# A nanobody against the UPF0102 protein SAMN02745126_04698

The target was the UPF0102 protein SAMN02745126_04698 from Pseudomonadota.

Target sequence: MTTETRQKAHRLGHTAEWRAVWRLRLAGYSIIARRYKTKLGEIDIVARRGSVLAFVEVKARADLETAAFALHGRQFGRVARAASLFVARHPQYAAHSLRFDAVLVVGMWPRHLPDVWRAPE

Starting nanobody, numbered sequentially: DVQLQASGGGSVQAGGSLRLSCVASQNISRMLMMGWYRQVPGSQRERVALILRDITDYAGSVEGRFTISRDNAKNSIYLQMNNLKPEDSAVYYCRALYRGPYWGQGTQVTVSS

Folding the sequences together gives this model.
Amino acid sequence: MTTETRQKAHRLGHTAEWRAVWRLRLAGYSIIARRYKTKLGEIDIVARRGSVLAFVEVKARADLETAAFALHGRQFGRVARAASLFVARHPQYAAHSLRFDAVLVVGMWPRHLPDVWRAPE
Amino acid sequence: DVQLQASGGGSVQAGGSLRLSCVASQNISRMLMMGWYRQVPGSQRERVALILRDITDYAGSVEGRFTISRDNAKNSIYLQMNNLKPEDSAVYYCRALYRGPYWGQGTQVTVSS
Repeated sequence: MTTETRQKAHRLGHTAEWRAVWRLRLAGYSIIARRYKTKLGEIDIVARRGSVLAFVEVKARADLETAAFALHGRQFGRVARAASLFVARHPQYAAHSLRFDAVLVVGMWPRHLPDVWRAPE
Repeated sequence: DVQLQASGGGSVQAGGSLRLSCVASQNISRMLMMGWYRQVPGSQRERVALILRDITDYAGSVEGRFTISRDNAKNSIYLQMNNLKPEDSAVYYCRALYRGPYWGQGTQVTVSS
């Protein structure tokens, strides 16, 4: 990957995060945190609507298929552990329903996918 | 594992219609994405239509003619193919993305002039 191509991909990721924030706010979510980093993992967006606390992964790709495969490759365990630390450090959310979401940005268009990771039943 | 069974292929004259079905062995409401791909001998498989929750996506060559749909109660997705053209002739494959990617066996679609 050339330097110019890497820089273009980085700018697209930054723009994708802003588009994801916009999409979530339009759906009535409050943005609690962005790029929440812990030693156990990182969460792209933490958002809240009513009693739901959503931990959101953002994937930006040129097409839906590529975005879906990128989301599939993300390790749920690290996201779940980071979410547990978030809740431990913010006890005001202890009673909230925790949900793991994605926003897929296909081209420039954000699409919100609620509840994309579920524990095995 | 997920097993996918595609059916509904056959021979039809140009301008005709076919409906493909794909039945999954597990609850499709839990799958991240499902879709239809097709392959002509000597070529790579190409995307035809995808469904991810309520989002649908089509290859440009089939948009307006093909419709993908989902029936969670029957654990099935469908591909309604209208106004078929000879260039739509291919083996059609169902695909699912769950904990990993899964392919169904192909069903042949042949469109004659």

Nothing here was measured in a laboratory: all structures and binding effects were computed.

## CDR2 and the base of CDR3

Round 1 swapped the binder's R to Q at position 53 and D to G at position 57, and computed binding held steady. In CDR2, R53 had hydrogen-bonded to the backbone of target P114 and D115; glutamine kept the P114 bond and leaned on target L113. Glycine gave up most of D57's contact with target L64, which binder I55 now reached. Gains may have offset losses, and the starting design remained the incumbent, the best so far.

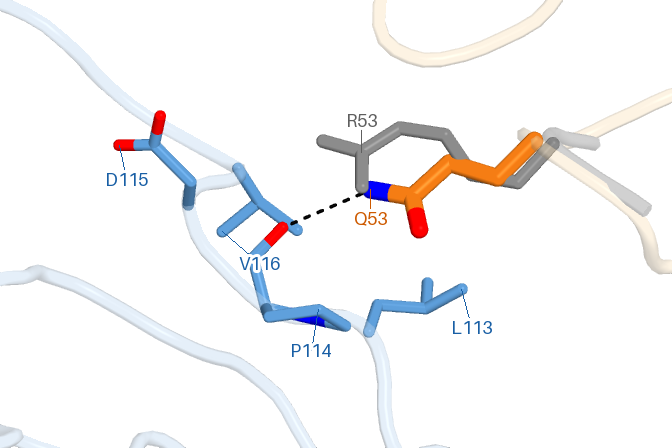
R to Q at position 53 (old side chain gray, new orange), with target L113, P114 and D115 in blue. The close-ups each come from a single predicted structure, whose polar contacts are dashed; the text follows the consensus of the predictions, so the two can differ.

In round 2, L to I at position 52 with R to W at position 95 scored far below the incumbent. Binder L52 had rested on target L64 and L113, while R95 in CDR3 had touched target F69 and formed a salt bridge with target E65. Tryptophan cannot supply that charge, though without a reliable model of the variant the cause stayed uncertain.

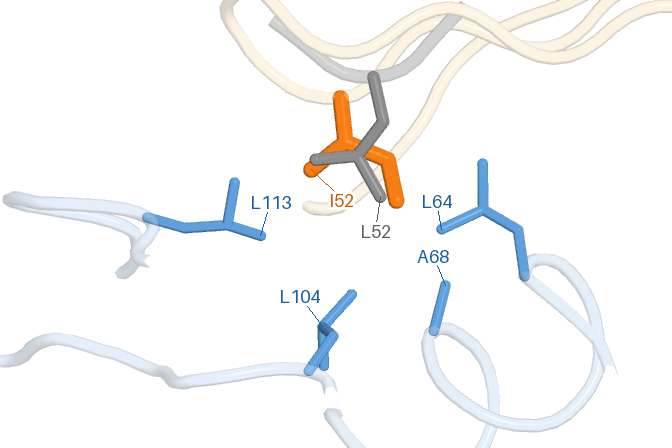
L to I at position 52, near target L64, A68 and L113.

## The loops facing target H72 and P114

Round 3 paired L to I at position 32 with L to R at position 97, and computed binding went down. Both leucines had lain against a helical stretch of the target, L32 on its A68 and L71, L97 on its A68, F69 and H72. The new complex could not be placed with confidence; altered branching or added charge may have suited this largely nonpolar surface poorly.

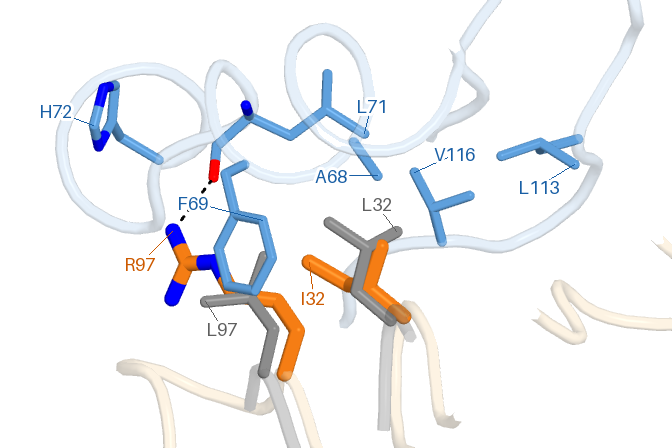
L to I at position 32 and L to R at position 97, with target A68, F69, L71 and H72.

R to H at position 53, alone in round 4, was predicted to be harmful. No dependable pose emerged. Histidine, shorter and stiffer than arginine, perhaps could not meet the target's P114 backbone as both arginine and glutamine had.

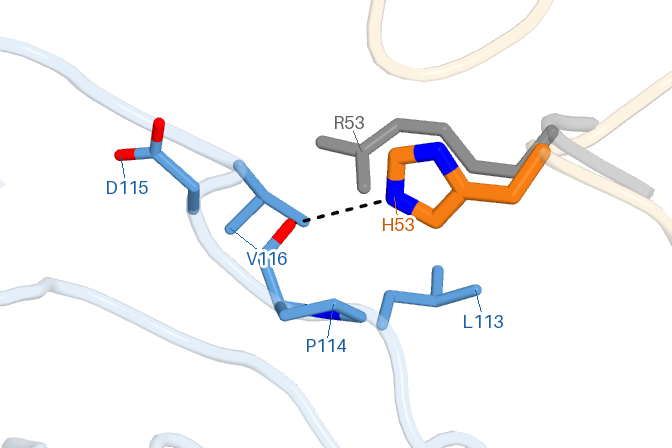
R to H at position 53, beside target P114 and D115.

Round 5 swapped M to T at position 34 and R to K at position 99, and scored below the incumbent. Binder M34 had made no lasting target contact, and R99 had bonded to target H72 through its backbone, which lysine shares. Those contacts did not explain the drop, and the variant's placement was uncertain.

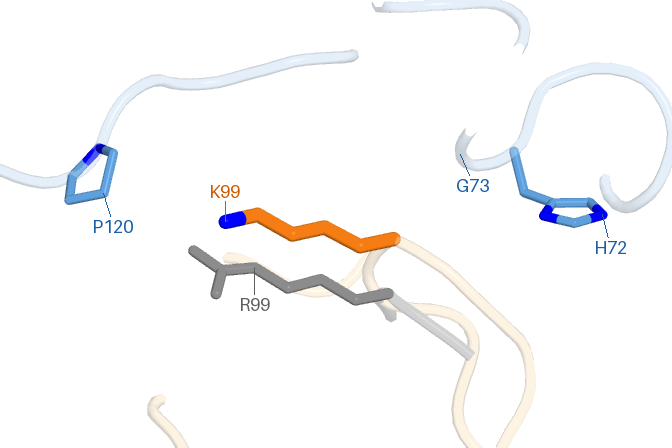
R to K at position 99, near target H72 and G73.

With L to E at position 50 and R to G at position 53 in round 6, computed binding went down sharply. Binder L50 had sat against target E65, so glutamate would probably have brought like charges together. Glycine also removed the side chain that had reached target P114 and D115. Either could have mattered, and no trustworthy structure resulted.

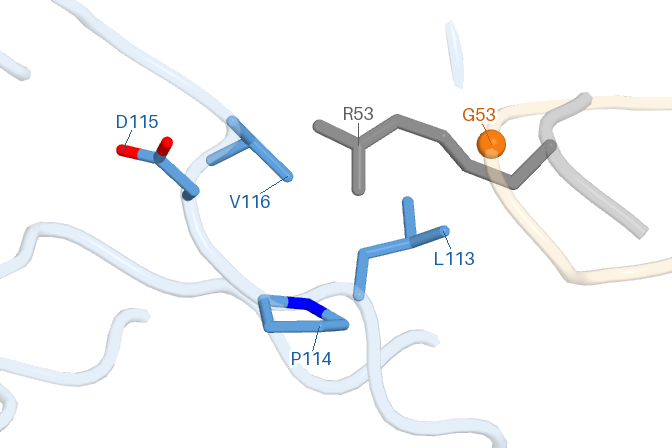
R to G at position 53, with target L113, P114 and D115.

## CDR2 and the target strand

Round 7 combined L to V at position 52 with I to Y at position 55, and scored far above the incumbent. Valine kept leucine's contacts with target L64 and L113. Isoleucine had touched target R111, whereas tyrosine covered both R111 and L113, and binder R53 also settled against L113. A broad ring beside a smaller neighbor may have fitted this strand better, though neither swap was tested alone. Both were carried forward.

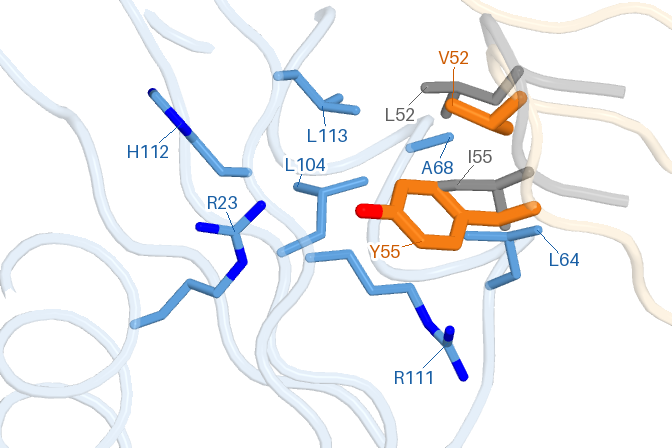
L to V at position 52 and I to Y at position 55, with target L64, R111 and L113.

Y to F at position 55 and L to P at position 97, in round 8, were predicted to be very harmful together. Phenylalanine still covered target R111 and L113. Proline retained target F69 but lost H72, while binder R95 left F69 and binder R99 lost its backbone bond to H72. The losses clustered in CDR3, suggesting that proline distorted the loop, although the missing tyrosine hydroxyl could also have counted.

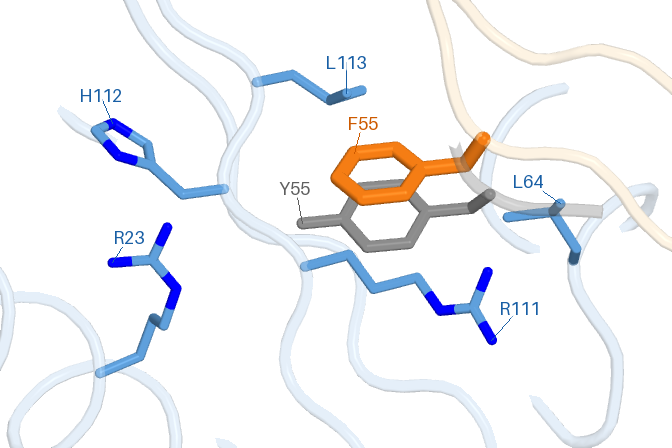
Y to F at position 55, beside target R111, H112 and L113.

## Around target H72 and L113

Round 9 swapped Y to H at position 98, which was predicted to be harmless. Both residues bonded to target H72 through the binder's backbone, so the ring's identity seemed to matter little. The incumbent stayed.

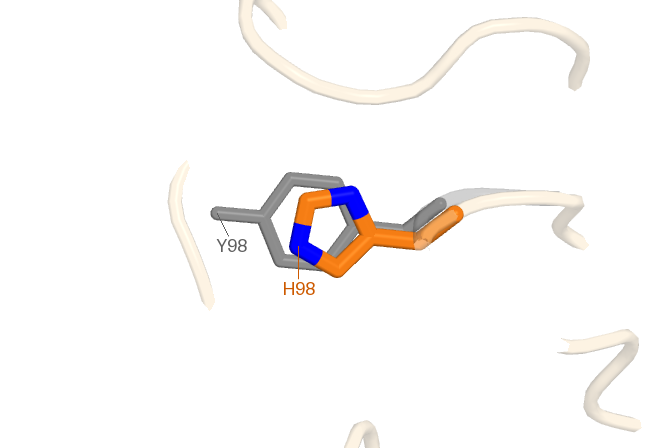
Y to H at position 98, with no target residue near enough to draw.

In round 10, L to F at position 32 plus L to S at position 97 sent computed binding far down. The incumbent's L32 had touched target A68, L71 and H72, and its L97 target F69 and H72. The variant had no convincing pose; phenylalanine may have crowded the helix, or small, polar serine may have left it uncovered.

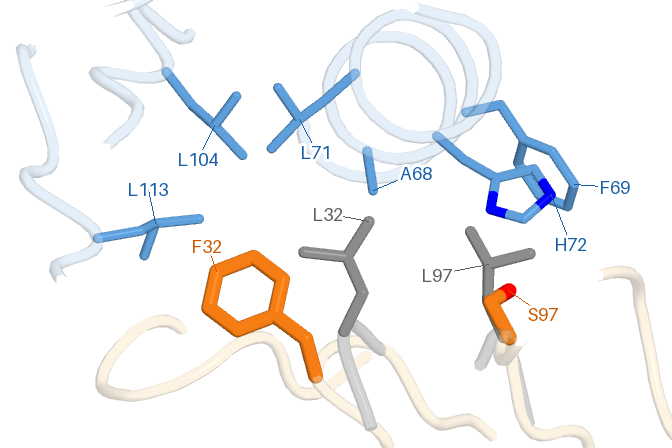
L to F at position 32 and L to S at position 97, laid onto the earlier pose beside target A68, F69, L71 and H72.

Round 11, Y to S at position 55 with T to I at position 56, scored below the incumbent. Serine touched target L64 and hydrogen-bonded to target R111, but both it and binder V52 lost target L113. Binder T56 had only grazed L64, and isoleucine found no consistent partner. The new hydrogen bond apparently did not repay the lost packing.

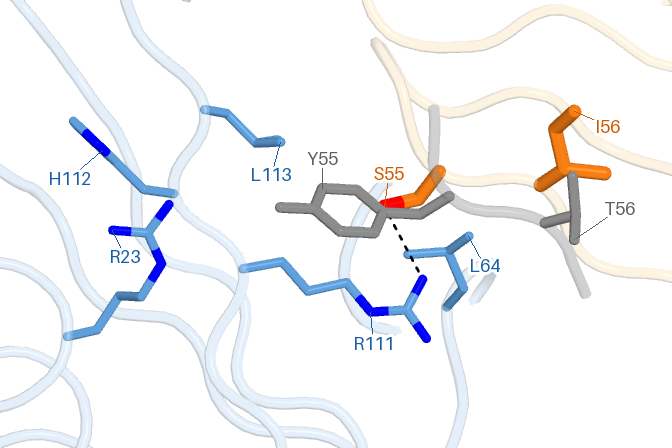
Y to S at position 55 and T to I at position 56, with target L64, R111 and L113.

Computed binding went down steeply in round 12, after swaps of R to Y at position 53 and L to I at position 97. Arginine had engaged target L113 and the P114 backbone, and leucine target F69 and H72. A rigid ring or a differently branched chain might have fitted poorly, but the model was too uncertain to tell.

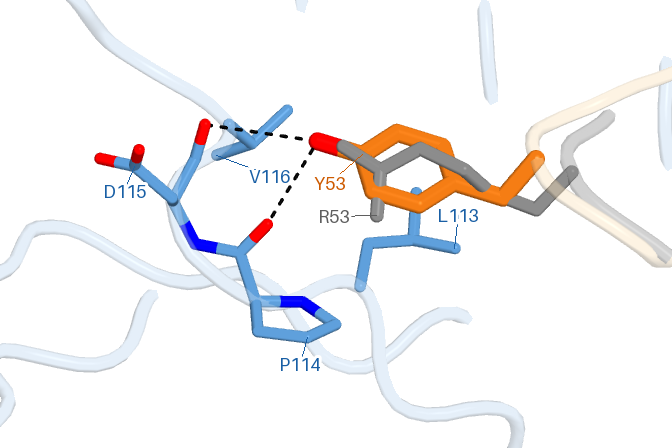
R to Y at position 53, near target L113 and P114.

Round 13 tried R to K at position 99 alone, and it scored level with the incumbent, which was retained. The backbone bond to target H72 survived. This pointed to position 34 as the likelier problem in round 5, though the incumbent had since changed.

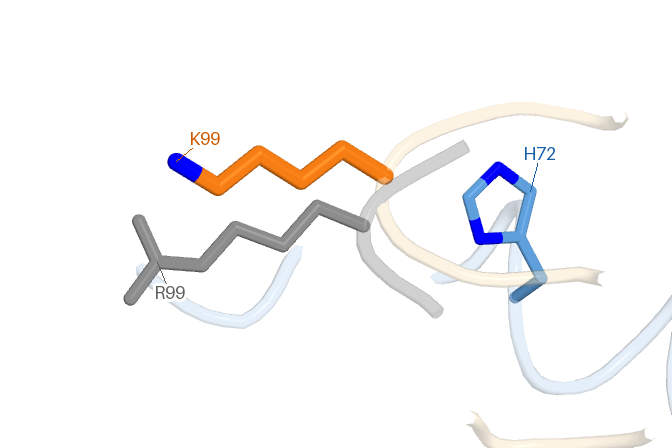
R to K at position 99, beside target H72.

The round 14 pair, V to S at position 52 and Y to P at position 98, was predicted to be strongly harmful, and its binding geometry was unresolved. Serine may have weakened the nonpolar packing on target L64 and L113. Proline restricts the backbone and lacks an amide hydrogen, so it could have disturbed the bond to target H72.

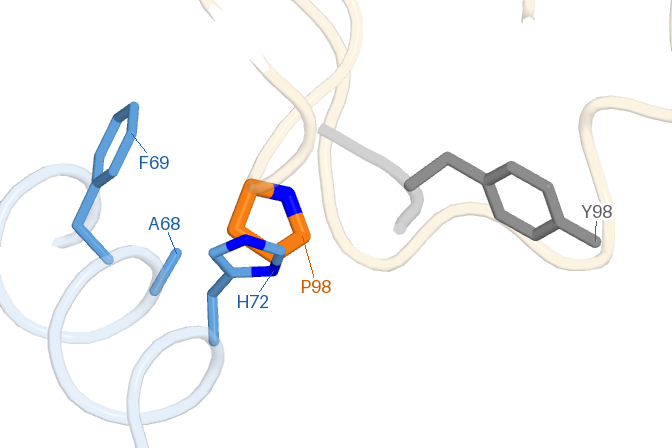
Y to P at position 98, overlaid on the earlier pose with target A68, F69 and H72.

## The interface rim and the F69 patch

Round 15 joined M to F at position 31 with Y to H at position 98, and computed binding went up. Neither residue at 31 made steady target contact, and histidine kept the backbone bond to target H72. Binder R30, however, gained a salt bridge to target D115, a hydrogen bond to its backbone, and contact with target R118. Since histidine alone had been neutral, F31 plausibly helped by repositioning CDR1. Both swaps entered the incumbent.

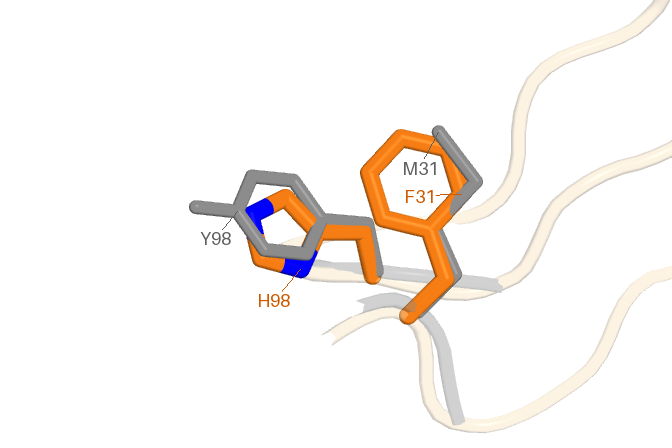
M to F at position 31 and Y to H at position 98, with no target residue within drawing range.

P to A at position 101 was predicted to be helpful in round 16, and was kept. Proline had only brushed target H72, and alanine only brushed target F69, but binder L97 regained contact with target A68. Releasing proline's constraint may have let CDR3 settle closer to the helix.

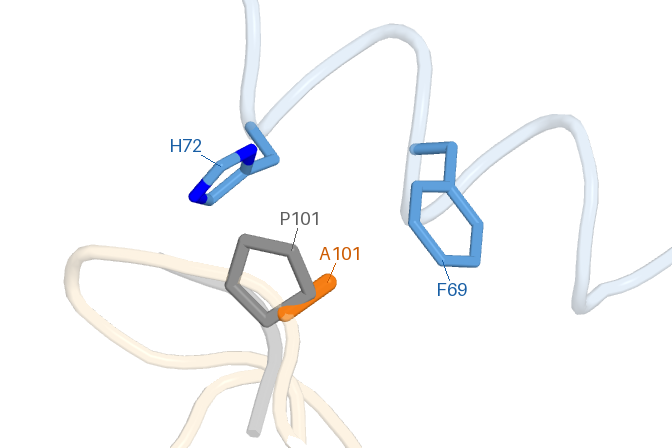
P to A at position 101, near target F69 and H72.

Round 17 swapped D to K at position 57 and L to F at position 97, and scored far below the incumbent. Aspartate had rested on target L64, and leucine on target A68, F69 and H72. With no reliable pose, both the reversed charge and the bulkier ring remained possible causes.

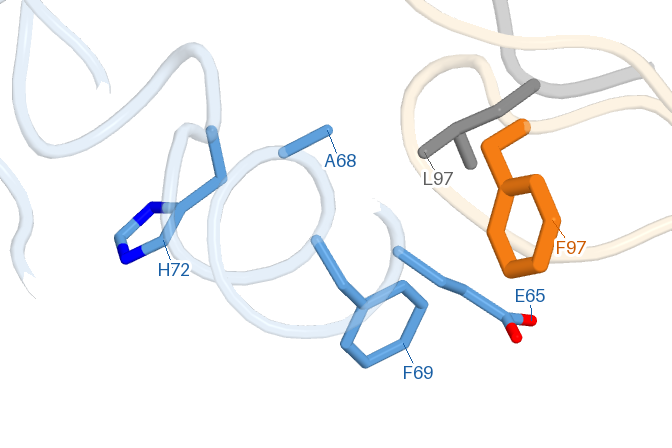
L to F at position 97, with target A68, F69 and H72.

## The whole interface

The best design came from round 16 and scored far above the start, with a confidently modelled interface. Its new residues were F31, V52, Y55, H98 and A101.

Final sequence: DVQLQASGGGSVQAGGSLRLSCVASQNISRFLMMGWYRQVPGSQRERVALIVRDYTDYAGSVEGRFTISRDNAKNSIYLQMNNLKPEDSAVYYCRALHRGAYWGQGTQVTVSS

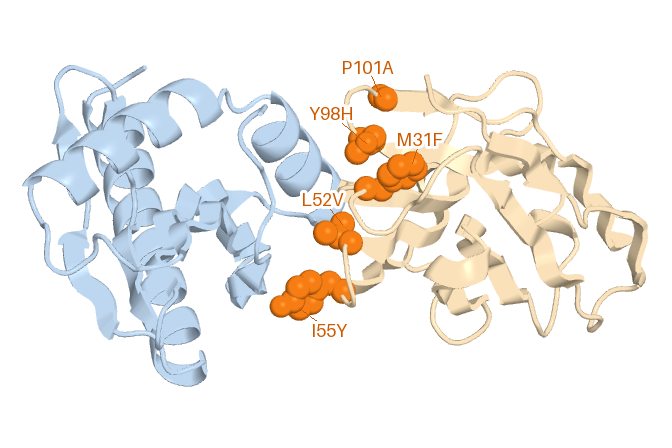
The final complex, target pale blue and binder pale orange, with the changed side chains as orange spheres.

The predictions favored nonpolar cover for the target helix from A68 to H72, supplied by binder L32, M33 and L97. Every replacement of L97 fared worse, although always alongside another swap. On the target strand they favored compact, nonpolar V52 together with aromatic Y55, which in the final model also bonded to the backbone of target H112. Binder position 53 suited a flexible hydrogen-bond donor for target P114, and positive R30 paired with target D115.

Binder positions 98 and 99 held target H72 through their backbones and tolerated conservative swaps, while F31 and A101 appeared to help indirectly. Binder Y37, R47 and L50 surrounded target E65. Judging mostly from paired swaps, the predictions argued against an acid near E65, tryptophan at binder position 95, proline at 97 or 98, serine at 52 or 55, and rings at 53.